A nanobody against a TusA-family sulfurtransferase from Candidatus Bathyarchaeota

This site poses a mixed chemical problem. The target offers aromatic rings and several arginines along its helices, and beside them a small greasy strand surface that ends in an aspartate. A binder has to bury rings, answer positive charge and still respect that one acid. The target is a TusA-family sulfurtransferase protein, possibly one domain of a longer chain, and the binder is a nanobody. Structures and binding effects here are all computed, not measured, and may be wrong.

Target sequence: MSSEISSKPHVIDVRGYSCPYPQYFTMRALRTLREDEVLEILLDNLPSLEIVQDYARKHGCKSVSAEKIGDNVWKITIRK
Starting nanobody: QVQLVESGGGLVQAGDSLTLSCAASGRISDDDVLGWFRQHPGKEREFVASIFWDDDIPYYADSVKGRFTISRDDVKNMVYLQMNSLKPEDTAVYYCAALSNSGLFTSRDYYDYWGQGTQVTVSS

The predicted pose of the binder on its target:
């Protein structure tokens, strides 16, 4: 399955979860991602938007960005 | 190695409740994730819910959140899926699965062990 280049982003949807669960699920997912793999996280909780991004930046991810994709829906994209 | 055996499936009417059980034999590690997947006719297995064995923390697919509850009994090595407010679109074969290596807990490709499946049919 795996090739020299990963082609599949990994997605978790944590909408409807309150603190600290969005960060918790992000931590569990990031522990298993390989270098250069992409994780996308769907959020509807503003405090978690900052917390998840800060967590990813502190744990050696190559890039972290967020975009609003709907009314009260944000997507964080993390590259390990 | 872990062996998984599901039970509790059956035919119910829309709005009914049903509880699925999964008996796990063998050693379950604190790092393991146990979960439920389901397969609609002609479709691939899709994620339903998971529970992290060490923290007893559940995670749910959006389509079942608020209606389904996953739980576990670490003395009996059982995992349960309580399904409330069942809809015809919940009709599927439900599989218990275990992720014993690190991996993404919502991806069926990472789950190492699978049960035989139990049929749930929800009639209107």
């Amino acid at each position: 399955m795996s090739s020299e280049i990963s082609s599949k982003p990994h997605v978790i949807d944590v909408r409807g979860y309150s603190c600290p669960y969005p960060q918790y699920f992000t931590m569990r997912a990031l522990r298993t991602l390989r270098e250069d793999e992409v994780l996308e996280i769907l959020l509807d909780n503003l405090p978690s938007l900052e917390i998840v991004q800060d967590y990813a930046r502190k744990h050696g991810c190559k890039s972290v960005s967020a975009e609003k994709i709907g009314d009260n829906v944000w997507k964080i994209t993390i590259r390990k | 190695q872990v062996q998984l055996v599901e039970s509790g499936g059956g035919l119910v009417q829309a709005g009914d409740s049903l509880t699925l059980s999964c008996a796990a034999s063998g050693r379950i590690s604190d790092d393991d994730v146990l979960g439920w997947f389901r397969q609609h006719p002609g479709k691939e297995r899709e994620f339903v819910a998971s529970i992290f064995w060490d923290d007893d923390i559940p995670y749910y697919a959006d389509s079942v959140k608020g209606r389904f509850t996953i739980s576990r009994d670490d003395v009996k090595n059982m995992v349960y899926l309580q399904m409330n407010s069942l809809k015809p679109e919940d009709t599927a074969v439900y599989y218990c699965a275990a992720l014993s290596n690190s991996g993404l807990f919502t991806s069926r490709d990472y789950y190492d062990y699978w049960g035989q499946g139990t049929q749930v049919t929800v009639s209107s």

Residues are numbered sequentially along each chain, so the nanobody numbers follow no antibody scheme. In the starting model, CDR2 does much of the work. Binder F52 and I57 sit against target Y24 and F25, F52 also meeting R28 and I57 meeting Y21. Binder D54 and D55 form salt bridges with target R28, and binder Y59 hydrogen-bonds to the backbone of target D13. In CDR3, binder L104 covers target H10, I12 and A29, F105 meets F25, and Y110 meets H10. Framework residue K65 bonds to the backbone of target R15.

The first variant carries P58→F/Y59→E, both in CDR2. After these substitutions, the binder is predicted to hold on to the target far more loosely than the starting design does, which therefore remains the working design. P58 had only slight contact with target Y17 and F25, while Y59 bonded to the backbone of D13 and lay against D13, Y17 and F25. The model finds no reliable placement for the variant. A likely reason is that E59 brings a negative charge towards the acidic D13.

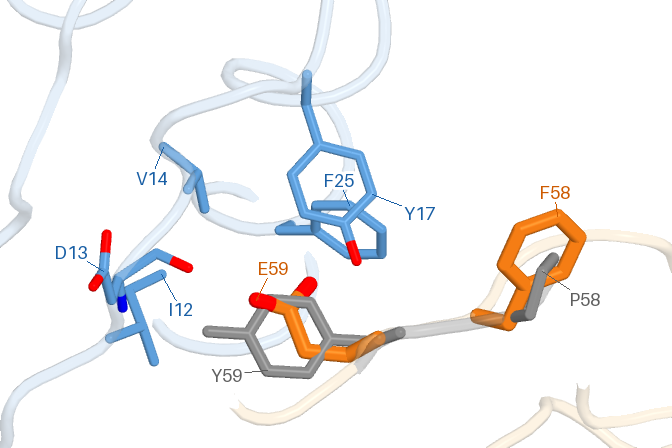
Binder substitutions P58→F/Y59→E near target D13, Y17 and F25, with old side chains gray, new ones orange and target residues blue, the variant laid onto the earlier pose. Only one of the repeated predictions is pictured each time, with dashes for its possible hydrogen bonds; the text counts only contacts that most of the models share.

The next variant carries F105→W/Y110→S in CDR3. The binder with this pair should bind the target more avidly than the starting design, by prediction, and it becomes the working design. F105 touched only target F25, whereas W105 reaches I12, F25, R28 and A29. S110 gives up the contact Y110 had with H10. Binder K65 also gains a salt bridge with D13. The larger ring at 105 probably helps, though the two substitutions are not separated.

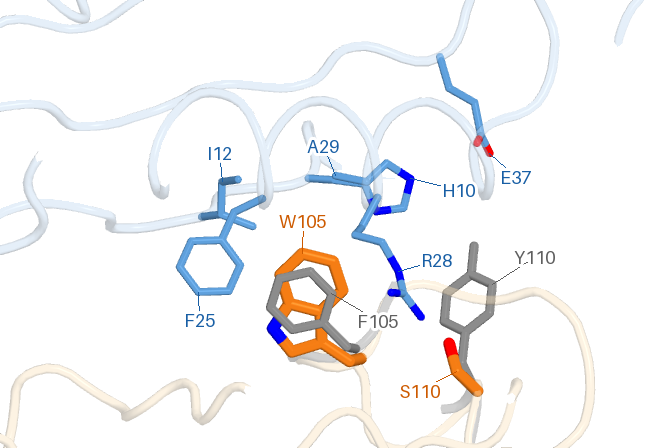
Binder substitutions F105→W/Y110→S, with target H10, I12, F25, R28 and A29 among the residues drawn.

On that background comes D31→S/F52→L, in CDR1 and CDR2. Here the pair is modelled to lower binding greatly, and the working design is kept. D31 sat only at the edge of target R28, while F52 lay against Y24, F25 and R28. With no dependable pose, the new contacts cannot be read. Leucine lacks the aromatic ring of F52, which may matter beside two target rings, but D31→S also removes a negative charge.

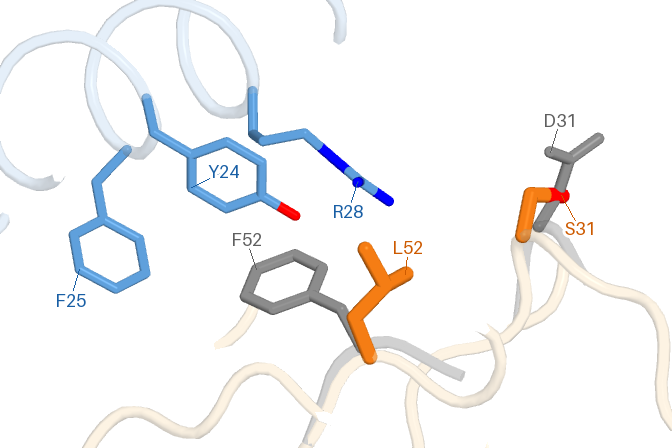
Binder substitutions D31→S/F52→L beside target Y24, F25 and R28, the variant laid onto the earlier pose.

D32→Y/W105→F changes CDR1 and CDR3 together. This pair is expected to make the binder grip the target worse, so it is not carried forward. Neither D32 nor Y32 has a steady target contact. F105 still lies against target F25, R28 and A29 but no longer meets I12, where W105 did. The smaller ring plausibly accounts for part of the loss, in line with the earlier gain from tryptophan, although D32→Y could contribute.

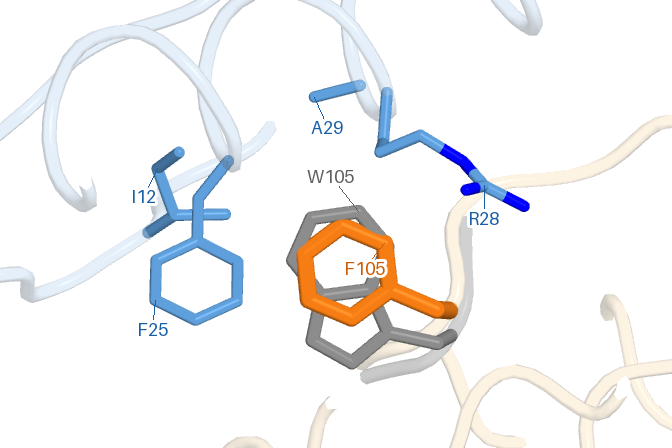
Binder substitution W105→F against target I12, F25, R28 and A29.

D31→N/D54→L replaces an acid in CDR1 and another in CDR2. After these substitutions, the binder is predicted to hold the target far more loosely than the working design, which stands. D31 only grazes target R28, and D54 has no steady contact in the working design, so the contacts alone do not explain so large a drop. The variant has no trustworthy pose. Losing two negative charges near target arginines is one possible cause.

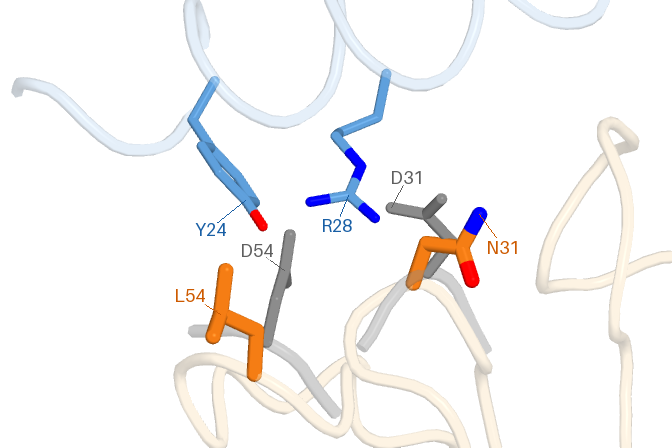
Binder substitutions D31→N/D54→L near target Y24 and R28, the variant laid onto the earlier pose.

P58→Y/Y59→V returns to the CDR2 stretch facing D13. The binder with this pair should, by prediction, bind far less avidly than the working design, which is retained. P58 makes slight contact with target Y17 and F25, and Y59 bonds to the backbone of D13 while touching D13 and F25. The pose is again unreliable. Valine has neither the ring nor the polar group of tyrosine, a probable handicap here. The share due to Y58 is unknown.

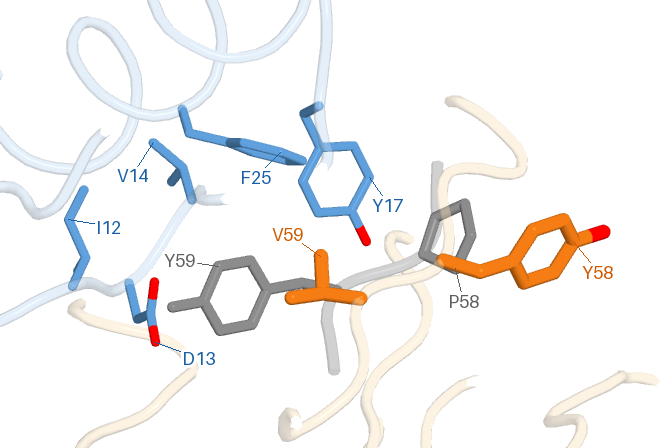
Binder substitutions P58→Y/Y59→V, with target I12, D13, Y17 and F25 among the residues drawn.

F52→I/G103→P alters CDR2 and CDR3. Here the pair is computed to lower binding by a large margin, and the working design does not change. F52 rests on target Y24, F25 and R28, whereas G103 makes only a passing contact with T32. No firm placement emerges for I52 or P103. Isoleucine is greasy but not aromatic, which may be too little for this spot. Proline's stiffness at 103 could also be to blame.

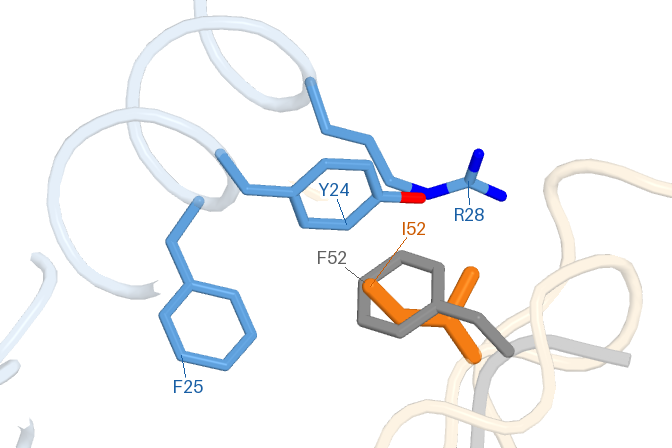
Binder substitution F52→I beside target Y24, F25 and R28.

P58→S/Y59→T makes both CDR2 positions small and polar. The pair is expected to leave the binder far worse at holding the target, and the working design continues. Y59 had its bond to the backbone of D13 and its contacts with D13 and F25, while P58 contributed little. The model cannot place the variant with confidence. Threonine keeps a hydroxyl but loses the ring, so polarity alone may not suffice at 59.

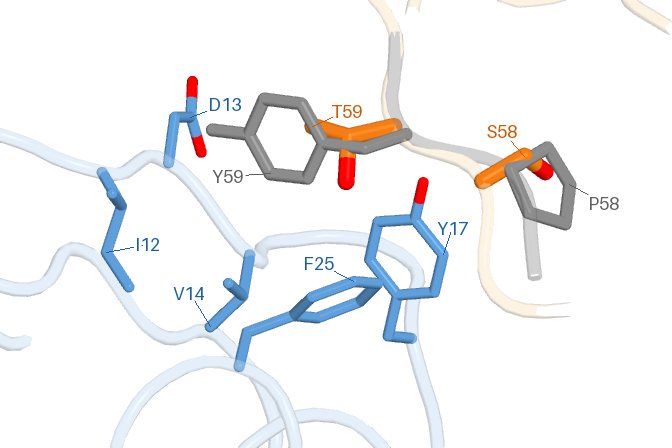
Binder substitutions P58→S/Y59→T, with target D13, Y17 and F25 among the residues drawn, the variant laid onto the earlier pose.

I57→T/G103→Y joins CDR2 and CDR3. After these substitutions, the binder is modelled as holding the target far more loosely than the working design, which is kept. I57 lies among target Y21, Y24 and F25, and G103 lightly meets T32. The variant's contacts cannot be trusted. Threonine is more polar than isoleucine and probably suits those rings less well, but the bulk of Y103 may be equally responsible.

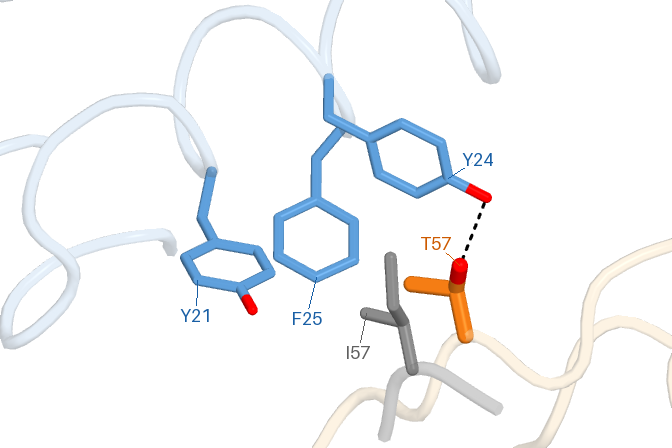
Binder substitution I57→T among target Y21, Y24 and F25.

F52→Y/Y59→G changes two CDR2 contact positions. The binder with this pair should bind the target far less avidly than the working design, according to the prediction, so it is set aside. F52 covers target Y24, F25 and R28, and Y59 holds the backbone of D13 and touches D13 and F25. The predicted pose is not dependable. Y52 keeps a ring, while G59 has no side chain at all, so the loss at 59 is the more likely culprit.

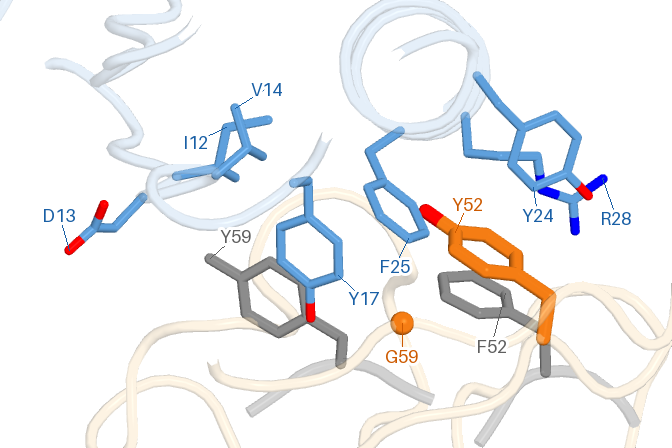
Binder substitutions F52→Y/Y59→G, with target D13, Y17, Y24, F25 and R28 among the residues drawn.

D54→S/Y59→H also falls within CDR2. Here the pair is predicted to keep binding about steady, and the working design is not replaced. Neither D54 nor S54 has a steady target contact. H59 still bonds to the backbone of D13 and lies against Y17 and F25. Binder D31 gains a salt bridge with target R31, while K65 loses its bond to the backbone of D13. Histidine, a ring with polar atoms, seems a fair stand-in for tyrosine.

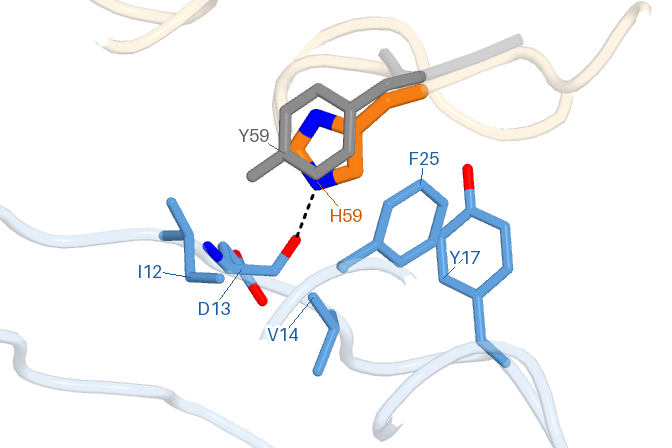
Binder substitution Y59→H, with target D13, Y17 and F25 among the residues drawn.

D54→E/S102→Y touches CDR2 and CDR3. This pair is expected to make the binder grip the target better, and the variant becomes the working design. E54, like D54, has no steady contact. S102 only skimmed target R31 and T32, whereas Y102 lies against T32. Binder D31 now pairs with R31, but D55 loses its salt bridge with R28 and K65 its links to D13. The larger side chain at 102 may help, though the credit cannot be divided.

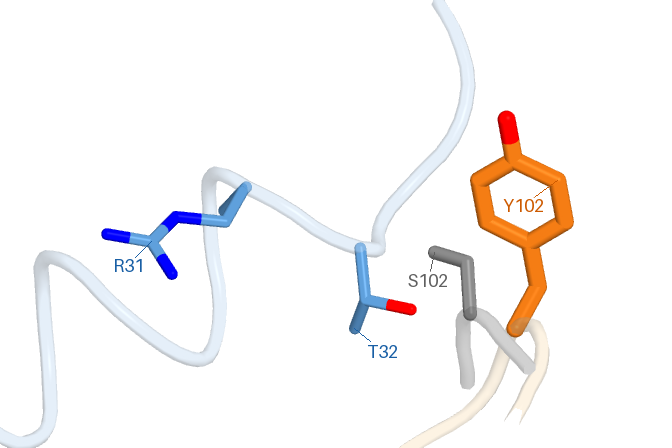
Binder substitution S102→Y beside target R31 and T32.

F52→E/Y59→W comes next, both in CDR2. After these substitutions, the binder is predicted to hold the target far more loosely than the working design, which remains in place. F52 lies against target Y24, F25 and R28, and Y59 bonds to the backbone of D13 and meets D13, Y17 and F25. The variant has no credible pose. A charged E52 probably sits poorly against the target's rings, even with R28 nearby. W59 is not tested separately.

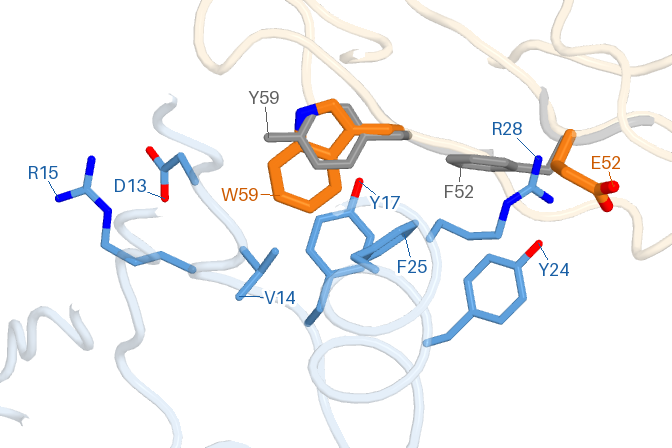
Binder substitutions F52→E/Y59→W, with target D13, Y17, Y24, F25 and R28 among the residues drawn, the variant laid onto the earlier pose.

Y102→R/L104→I lies wholly in CDR3. The binder with this pair should, by prediction, bind the target more avidly than the working design, and it takes over that role. Y102 lay against target T32, while R102 hydrogen-bonds to the T32 backbone, despite sitting near the like-charged R34. I104 covers H10, I12 and A29 just as L104 did. The new polar bond may explain the gain, but the substitutions came together.

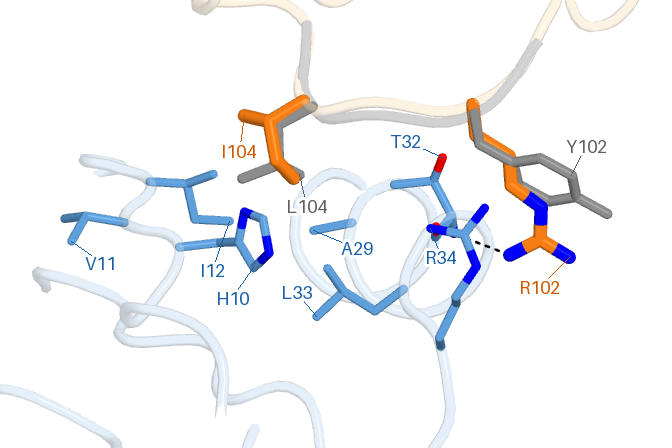
Binder substitutions Y102→R/L104→I, with target H10, I12, A29, T32 and R34 among the residues drawn.

S100→D/R102→S follows in the same loop. Here the pair is modelled to lower binding greatly, so the working design stays. S100 has no steady target contact, and R102 bonds to the backbone of T32. No reliable pose shows what replaces them. Serine is too short to stand in fully for arginine, yet S102 was present in earlier working designs, so that loss alone hardly explains the size of the drop.

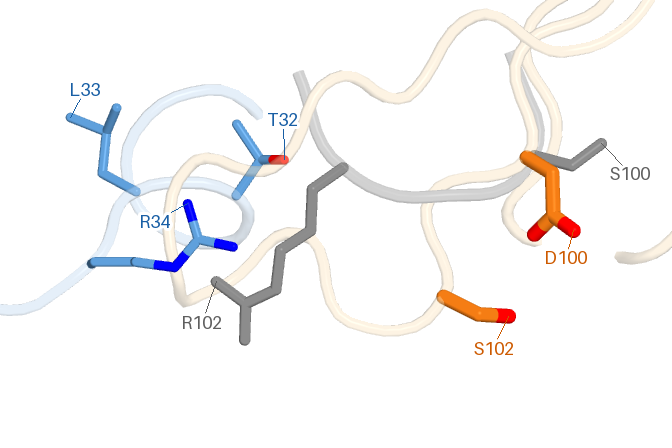
Binder substitutions S100→D/R102→S near target T32, L33 and R34, the variant laid onto the earlier pose.

F52→M/I104→K pairs CDR2 with CDR3. The two are expected to make the binder far worse at holding the target, and the working design is again retained. F52 lies against target Y24, F25 and R28, and I104 against H10, I12 and A29. The variant cannot be placed reliably. A charged lysine probably fits badly where isoleucine covered I12 and A29, while methionine removes the ring at 52. Either could be responsible.

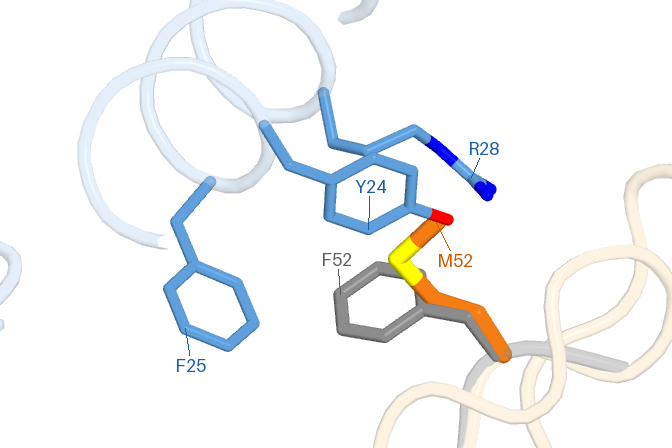
Binder substitution F52→M beside target Y24, F25 and R28, the variant laid onto the earlier pose.

The best design overall is therefore the one with Y102→R/L104→I. Relative to the start it carries D54→E, S102→R, L104→I, F105→W and Y110→S, and it is predicted to bind far more tightly.

Final nanobody: QVQLVESGGGLVQAGDSLTLSCAASGRISDDDVLGWFRQHPGKEREFVASIFWEDDIPYYADSVKGRFTISRDDVKNMVYLQMNSLKPEDTAVYYCAALSNRGIWTSRDSYDYWGQGTQVTVSS

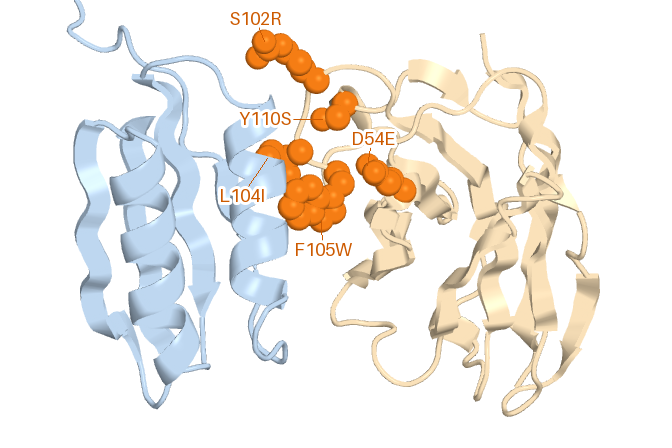
The whole final complex, with the target pale blue, the binder pale orange and the side chains that differ from the start shown as orange spheres.

Taken together, the predictions favor a binder that covers the target's rings with rings and greasy side chains. Phenylalanine at 52 is the safest choice against Y24, F25 and R28, since L, I, Y, E and M all come with large losses, though always beside another substitution. Isoleucine at 57 suits Y21, Y24 and F25, and the only alternative tried, a polar threonine, fails in company with G103→Y. At 105, tryptophan is favored over phenylalanine in both directions of exchange, again never alone.

Position 59 wants a ring that can also bond to the backbone of D13. Tyrosine does this and histidine nearly matches it, while E, V, T, G and W appear only in variants that fare far worse. At 104, leucine or isoleucine covers H10, I12 and A29, and lysine is best avoided. At 102, a side chain that engages T32 is favored, with arginine in the best design. D31 is worth keeping for its salt bridge with R31, while 54 tolerates D, E or S. Proline at 58 and glycine at 103 are prudent to leave alone, although their replacements were never tested on their own. An acid facing D13 is a poor bet.